The target, a WXG100 family type VII secretion target from an unclassified Chloroflexota bacterium, presents a long helical surface rich in leucine, valine and isoleucine, with a few polar groups among them. Such side chains offer no hydrogen bonds to fix a partner in register, so a binder must largely recognize them by shape while remaining folded and soluble itself.

Target sequence: MNFILKLVYSAVDGVMSQIKKLLNQITSEITSPLRGMVQQVVGGVWKGDGATRFVQEMQTLVIPALLSLVGINTSFVNALQKSTEIFRNADKQATSKANELLDIFGGIYK

Starting binder: MAEEQARLDSIVSTVLEAGAALLAEEIKEIDDPEEREPLQKIYDSAMDILEKIRNNEEDLEAVLEKLAALAGILGSESEEESVDEPEELQ

This is the structural model for those sequences.
């Protein structure tokens, strides 16, 4: 593996760490407080048809979407981490794995 | 389009915004501070969460752009090195 590839793989590791931090922030700063809010509404703090719809939408749409977002991106980062380890351990395979990374990234934005 | 991943984030924001807007209208009809205050706290929390969603989306998009740039560099190096592979074996 040449020196430039080593620098790029190191930068990729930094980016993967940043993504994991942002995914953890979704859980701690968005999903968990939202669940606490839903529990307050279920407990009767807010009543009426609006509150009932809010709880239903939070539980059936919003919270599952947040969990799916975290799950999908966690799986992506884990797959990317595994691929970069293979690249480092197999210099002859670095070229084909770089193209695989480009495909993985493209799939997220499709 | 590149916005398909953001579609899930948009659903979250849109539904939470709609819920917060309904709550805000209900809060306007409550005169009793003891009834109003807990609802106001829920509204304030919803608005805080919406801001955090927006900031997280912006940060994630920026990080993913960096990753795309890095992947592009790896793609360019891979294509050239595939043609003259012996250079890496030295």
């Amino acid at each position: 593996m040449n020196f430039i590839l080593k620098l790029v793989y190191s930068a990729v590791d930094g980016v993967m760490s940043q993504i994991k931090k942002l995914l953890n922030q979704i859980t701690s700063e968005i999903t968990s407080p939202l669940r606490g809010m839903v529990q307050q509404v279920v407990g009767g703090v807010w009543k009426g048809d609006g509150a009932t719809r809010f709880v239903q939408e939070m539980q059936t749409l919003v919270i599952p979407a947040l969990l799916s977002l975290v799950g999908i991106n966690t799986s992506f980062v884990n797959a990317l981490q595994k691929s970069t380890e293979i690249f480092r351990n197999a210099d002859k395979q670095a070229t084909s794995k770089a193209n695989e990374l480009l495909d993985i990234f493209g799939g997220i934005y499709k | 389009m590149a916005e398909e991943q953001a579609r899930l984030d948009s659903i979250v924001s849109t539904v939470l915004e709609a819920g917060a807007a309904l709550l805000a209208e209900e809060i306007k009809e409550i005169d009793d501070p003891e009834e109003r205050e807990p609802l106001q706290k829920i509204y304030d929390s919803a608005m805080d969460i919406l801001e955090k969603i927006r900031n997280n989306e912006e940060d994630l998009e920026a990080v993913l752009e960096k990753l795309a740039a890095l992947a592009g560099i790896l793609g360019s190096e891979s294509e050239e090195e595939s043609v003259d592979e012996p250079e890496e074996l030295q």

The binder has 90 residues and lays two helices along this surface. Every structure and every effect on binding described here comes from computation, not measurement. Replacements are always in the binder, and each mutant is compared with the parent sequence, the best design up to that point.

## Mutant 1

Changing Q to F at position 5, E to D at 85 and L to D at 89 is predicted to be damaging. Binder Q5 only grazes the target, whereas F5 reaches target L22, L23, I26 and L69. However, binder N56 loses its hydrogen bond to the target's L22 backbone, and binder A46 leaves target M37, suggesting that the ring disturbs the fit. Neither loop position makes steady contact.

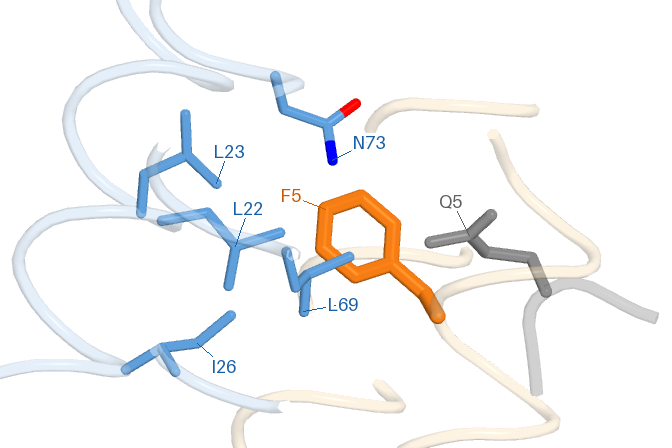
Q to F at position 5 near target L22, L23, I26 and L69, with the old binder overlaid on the new pose (old side chain gray, new orange, target blue). Dashes in these pictures mark polar contacts in a single prediction; the text counts only contacts that most of the models share.

## Mutant 2

With V to L at position 12, A to Y at 68 and G to I at 72, the modelled interface deteriorates sharply. Binder L12 keeps valine's partners, target V62 and L66, while Y68 gains target F105 and I72 brushes target L102. These contacts do not explain the decline.

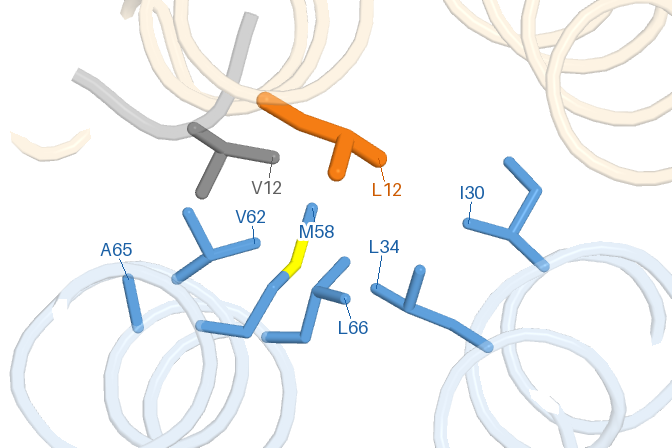
V to L at position 12, beside target V62 and L66.

## Mutant 3

The combination of E to F at position 4, D to N at 9 and L to F at 23 is predicted to be severely damaging. No reliable pose emerges, so the new contacts are unknown. Of the original residues, only binder L23 packs firmly, against target W46, where a rigid ring may fit poorly.

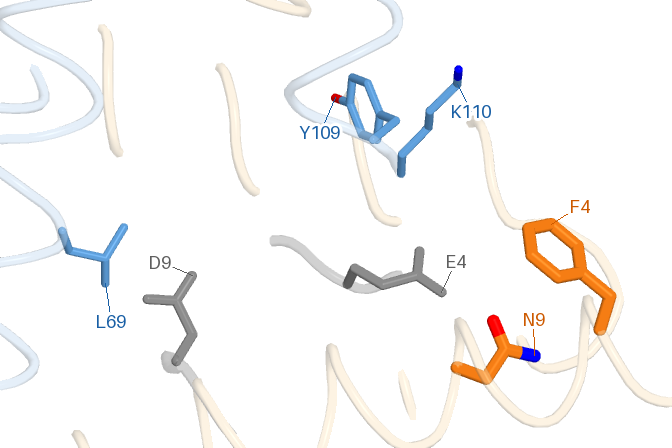
E to F at position 4 and D to N at 9, overlaid on the parent pose with target L69, Y109 and K110.

## Mutant 4

Here V to W at position 12 joins I to M at 49 and L to I at 64. The modelled interface deteriorates greatly, and the binder's placement becomes uncertain. In the parent, V12 sits against target V62 and L66, and I49 against target I30, P33 and L34. Bulky tryptophan or flexible methionine could upset these compact contacts.

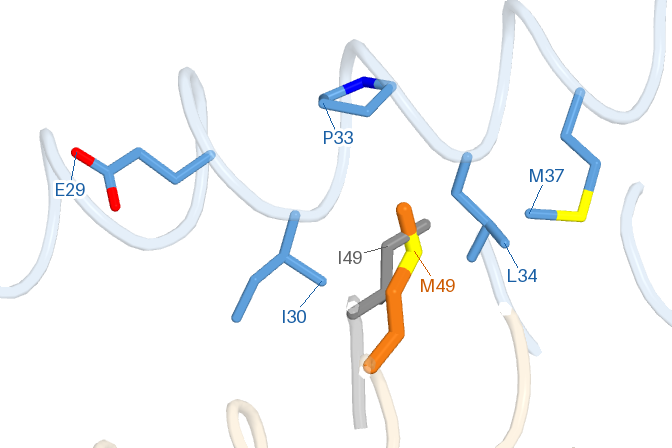
I to M at position 49, near target I30, P33 and L34.

## Mutant 5

Pairing L to I at position 23 with K to M at 52 is predicted to be highly damaging, with no dependable pose. Isoleucine branches closer to the backbone than leucine, which could alter packing on target W46. Methionine removes a positive charge beside target E29. Either might matter.

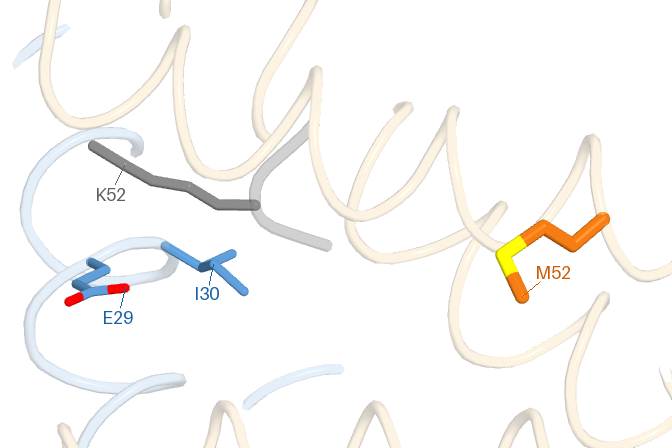
K to M at position 52, overlaid on the parent pose near target E29 and I30.

## Mutant 6

After L to Y at position 8, V to A at 12 and V to G at 63, the modelled interface deteriorates steeply and the pose is unresolved. All three original residues make nonpolar contacts: L8 with target L69, V12 with target V62 and L66, and V63 with target Q18 and I19. Shrinking both valines probably leaves gaps, and glycine also favors helix unwinding.

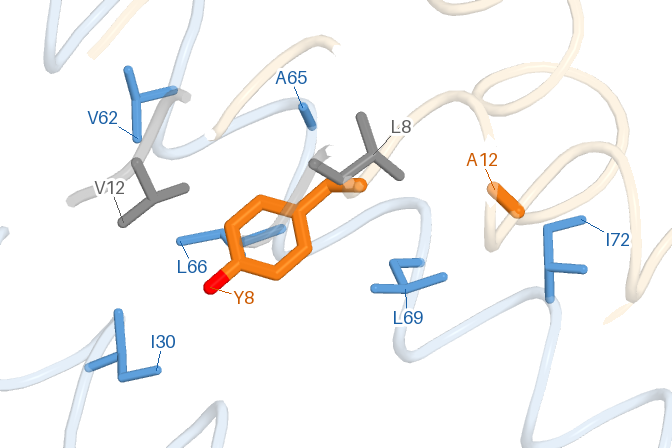
L to Y at position 8 and V to A at 12, near target V62, L66 and L69.

## Mutant 7

Replacing A to R at position 2, A to N at 46 and E to D at 85 is predicted to be very damaging. The binder cannot be placed with confidence. Only A46 has a steady partner in the parent, target M37, so a polar amide against that nonpolar side chain is a plausible cause.

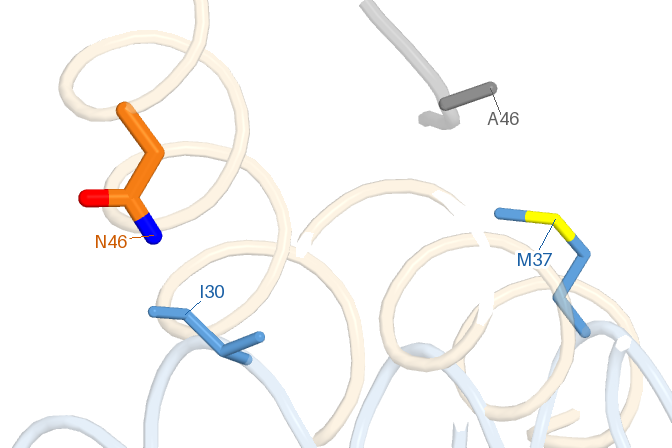
A to N at position 46, overlaid on the parent pose near target I30 and M37.

## Mutant 8

The modelled interface deteriorates with L to P at position 67 and E to T at 81. Binder L67 touches target V15, F76, L80 and F105, but proline keeps only V15 and F105. Binder L70 also loses target A11 and V12, as might happen if proline distorts the second helix. T81 gives up a hydrogen bond to target N2.

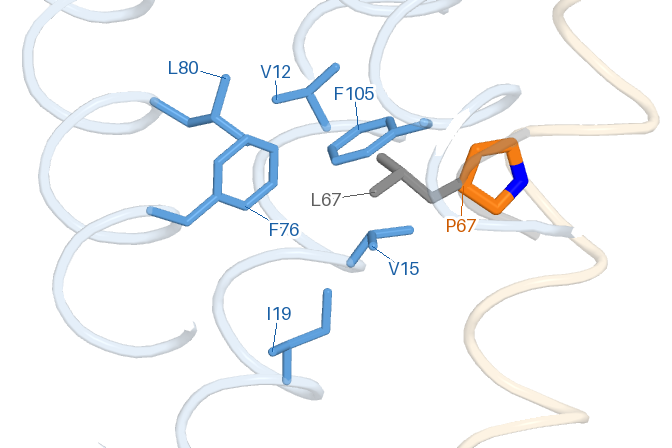
L to P at position 67, among target V15, F76, L80 and F105.

## Mutant 9

Together, E to S at position 4, I to L at 53 and A to W at 68 are predicted to be damaging. Binder L53 retains target I30, while W68 meets target K110 and S4 grazes it. Binder N56 shifts its hydrogen bond from the target's L22 backbone to target E29. The cause is unclear, although this is another decline involving a large ring at 68.

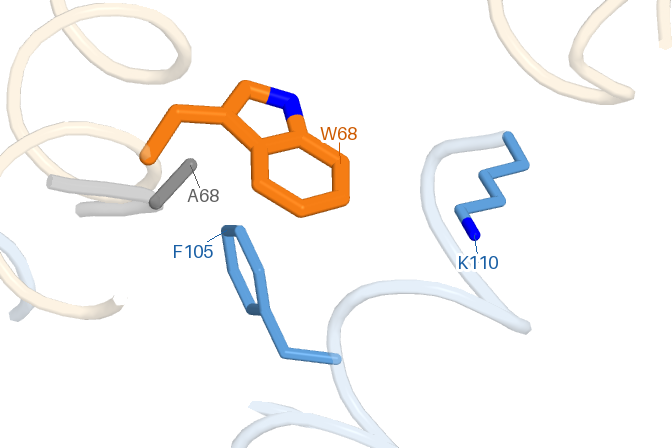
A to W at position 68, near target F105 and K110.

## Mutant 10

With L to F at position 23, L to Q at 74 and E to A at 79, the modelled interface deteriorates drastically, leaving no trustworthy pose. Glutamine replaces a leucine that covers target V8 and Y9, which could be costly. However, binder F23 also appears in mutant 3 and is equally suspect.

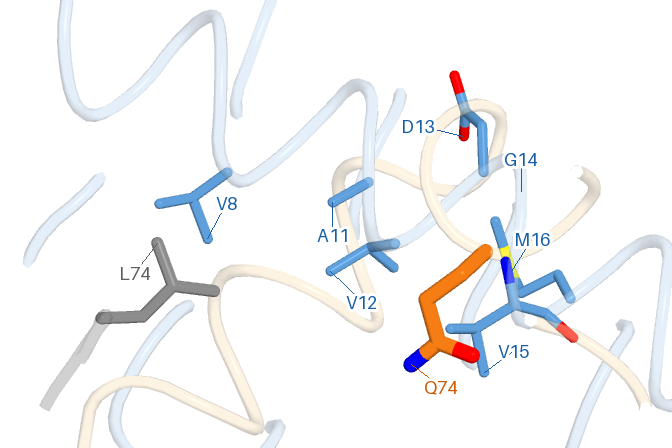
L to Q at position 74, overlaid on the parent pose near target V8, A11 and V12.

## Mutant 11

The set of L to V at position 8, E to I at 26 and K to E at 52 is predicted to be strongly damaging, and the pose is in doubt. Valine shortens the reach toward target L69, isoleucine cannot reproduce the hydrogen bond to target W46, and glutamate brings a like charge toward target E29. Their effects cannot be separated.

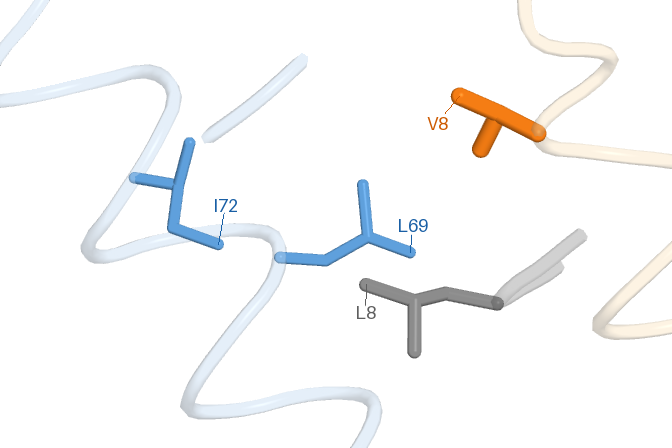
L to V at position 8, overlaid on the parent pose near target L69 and I72.

## Mutant 12

With S to D at position 45, N to I at 56 and L to Y at 64, the modelled interface improves. Binder I56 trades a hydrogen bond to the target backbone for broader packing on target Q25, I26 and I30. Where binder L64 only brushes target I19, Y64 packs against target I19, N73 and F76 and hydrogen-bonds to N73. Tyrosine seems suited to this mixed patch, offering both a ring and a hydroxyl. Position 45 still just grazes target M37. All three replacements enter the parent sequence.

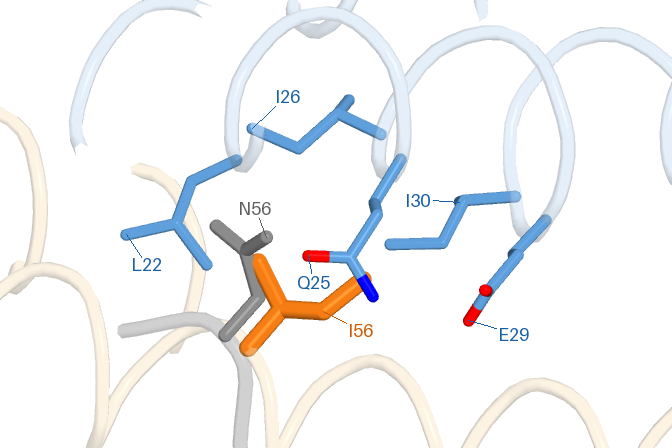
N to I at position 56, near target L22, Q25, I26 and I30.

## Mutant 13

Introducing Q to S at position 5 and V to L at 63 is predicted to be tolerated, with little change. Binder S5 hardly reaches target N73. Binder L63 adds target V15 to Q18, I19 and L22, but binder L67 loses target F76, so gains and losses may cancel. The parent sequence stays.

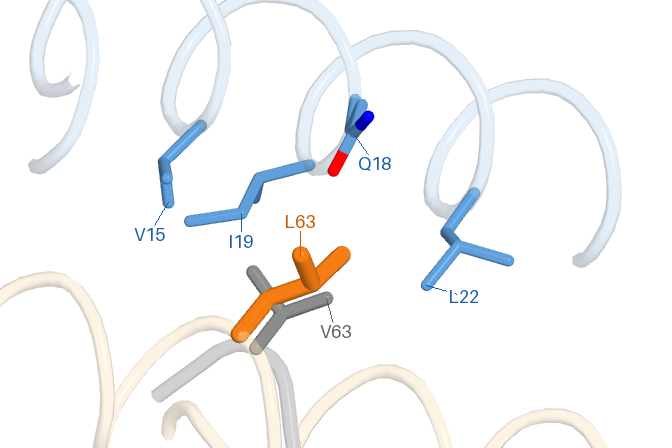
V to L at position 63, among target V15, Q18, I19 and L22.

## Mutant 14

The pair I to Y at position 53 and L to F at 74 is predicted to be advantageous. Binder Y53 keeps target I30 and extends to L66 and L69, bridging two target helices. Binder F74 expands a contact with target V8 to include L5, Y9 and F87. Elsewhere, binder Q5 gains a hydrogen bond to target N73. Both rings appear to cover additional nonpolar surface, though neither is tested alone. This becomes the parent sequence.

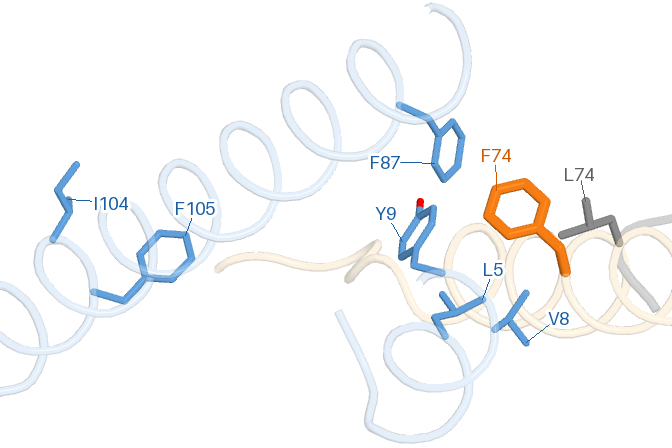
L to F at position 74, among target L5, V8, Y9 and F87.

## Mutant 15

With L to A at position 23, E to D at 26 and F to P at 74, the modelled interface is essentially unchanged. Binder A23 still touches target W46, D26 preserves the hydrogen bond to it, and binder L22 now joins them. P74 loses all of phenylalanine's contacts, so that ring appears dispensable in this combination. The parent sequence is retained.

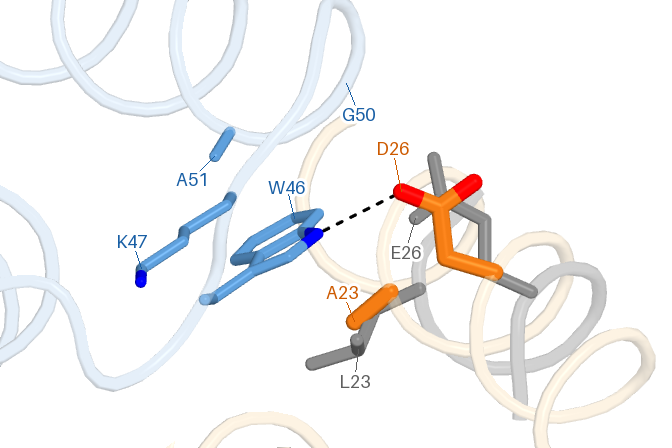
L to A at position 23 and E to D at 26, near target W46, K47 and G50.

## Mutant 16

Combining Q to M at position 5, G to A at 19 and V to L at 63 is predicted to be damaging. Binder M5 keeps target L69 but cannot hydrogen-bond to target N73. Binder A19 presses on target W46 and F54, and other first-helix contacts rearrange. Binder L63 adds target L22 and was tolerated in mutant 13, so suspicion falls more on the first helix, where even a methyl group might shift the packing.

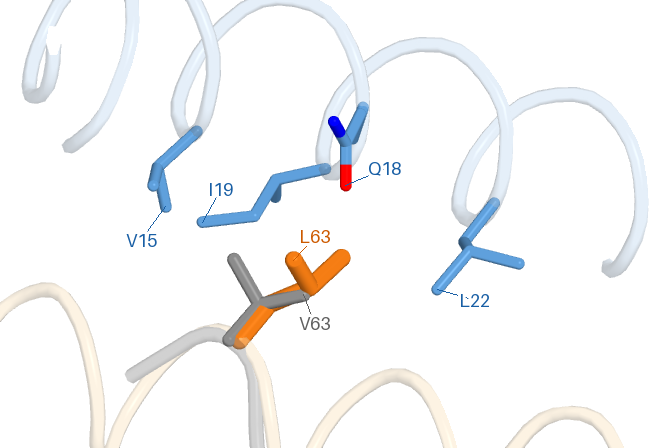
V to L at position 63, beside target V15, Q18, I19 and L22.

## Mutant 17

Following I to L at position 11, L to Q at 70 and F to K at 74, the modelled interface deteriorates. Binder L11 loosens from target L61 and A65, Q70 keeps target A11 but loses V12, and K74 only skims target V8. Packing thins on both helices, and polar groups probably suit the nonpolar patch opposite 70 and 74 poorly.

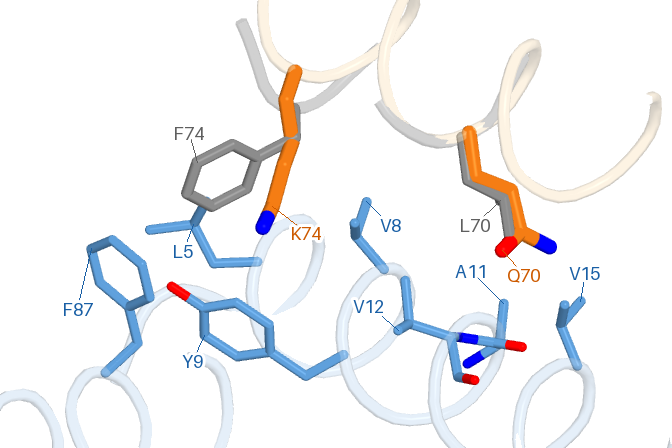
L to Q at position 70 and F to K at 74, near target V8, A11, V12 and F87.

## Mutant 18

The replacements P to K at position 38 and L to A at 70 are predicted to be tolerated, without net gain. Binder K38 firms up a faint contact with target V45, while A70 largely withdraws from target A11 and V12. Either leucine's bulk matters little here or lysine compensates. The parent sequence stands.

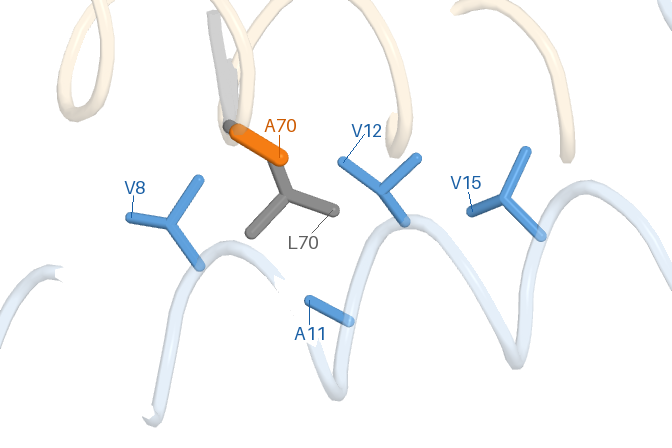
L to A at position 70, near target V8, A11 and V12.

## Mutant 19

With Q to R at position 5 and L to F at 67, the modelled interface holds about steady. Binder R5 exchanges target L69 and the N73 hydrogen bond for packing on target I72, so that bond seems inessential. Binder F67 keeps target V15, F76 and L80 but loses V12, suggesting that the ring fits without adding much. Neither replacement is kept.

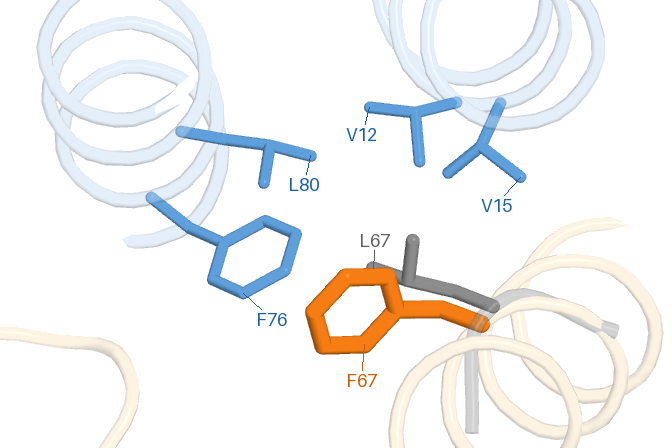
L to F at position 67, among target V12, V15, F76 and L80.

## The resulting design

The best design is mutant 14, with a confidently modelled interface predicted to be far better than the starting one. It carries S to D at position 45, I to Y at 53, N to I at 56, L to Y at 64 and L to F at 74.

Final binder: MAEEQARLDSIVSTVLEAGAALLAEEIKEIDDPEEREPLQKIYDDAMDILEKYRNIEEDLEAVYEKLAALAGIFGSESEEESVDEPEELQ

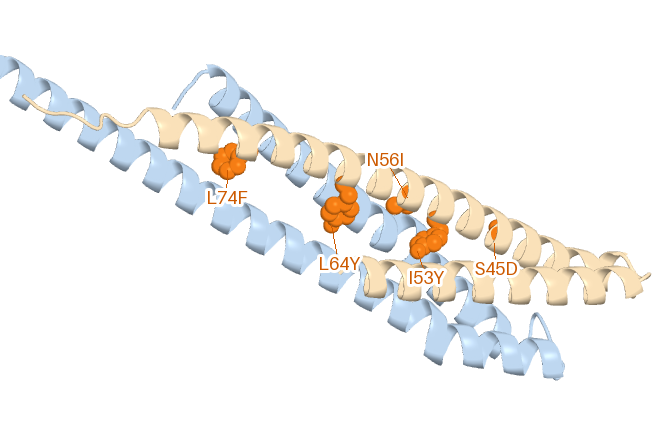
The final complex, with the target pale blue, the binder pale orange and side chains that differ from the start as orange spheres.

## What the target asks of a binder

The predictions favor continuous nonpolar packing along both binder helices. On the first, aliphatic residues at 8, 11, 12, 15 and 16 cover the target from E57 to L69. Target W46 is met by leucine or alanine at binder position 23 and an acidic hydrogen-bond acceptor at 26.

On the second helix, binder L39, I42, A46 and I49 follow the target from W46 back to I30, while L60, V63 and L67 cover the region around target V15, I19 and L22. The predicted gains come with isoleucine at 56 plus tyrosine at 64, and with tyrosine at 53 plus phenylalanine at 74. They favor larger side chains where nonpolar surface lies within reach, and a hydroxyl facing target N73. Positions 70 and 74 appear able to shrink in some combinations.

The predictions discourage proline at binder position 67, large rings at 23 or 68, polar residues at 46, 70 or 74, and resizing V12 or removing the charge of K52. Each was tested only alongside other replacements, so these cautions remain inferences. Extra contacts alone do not ensure a predicted gain, and the modelled complex appears to benefit most when new packing leaves the existing fit largely intact.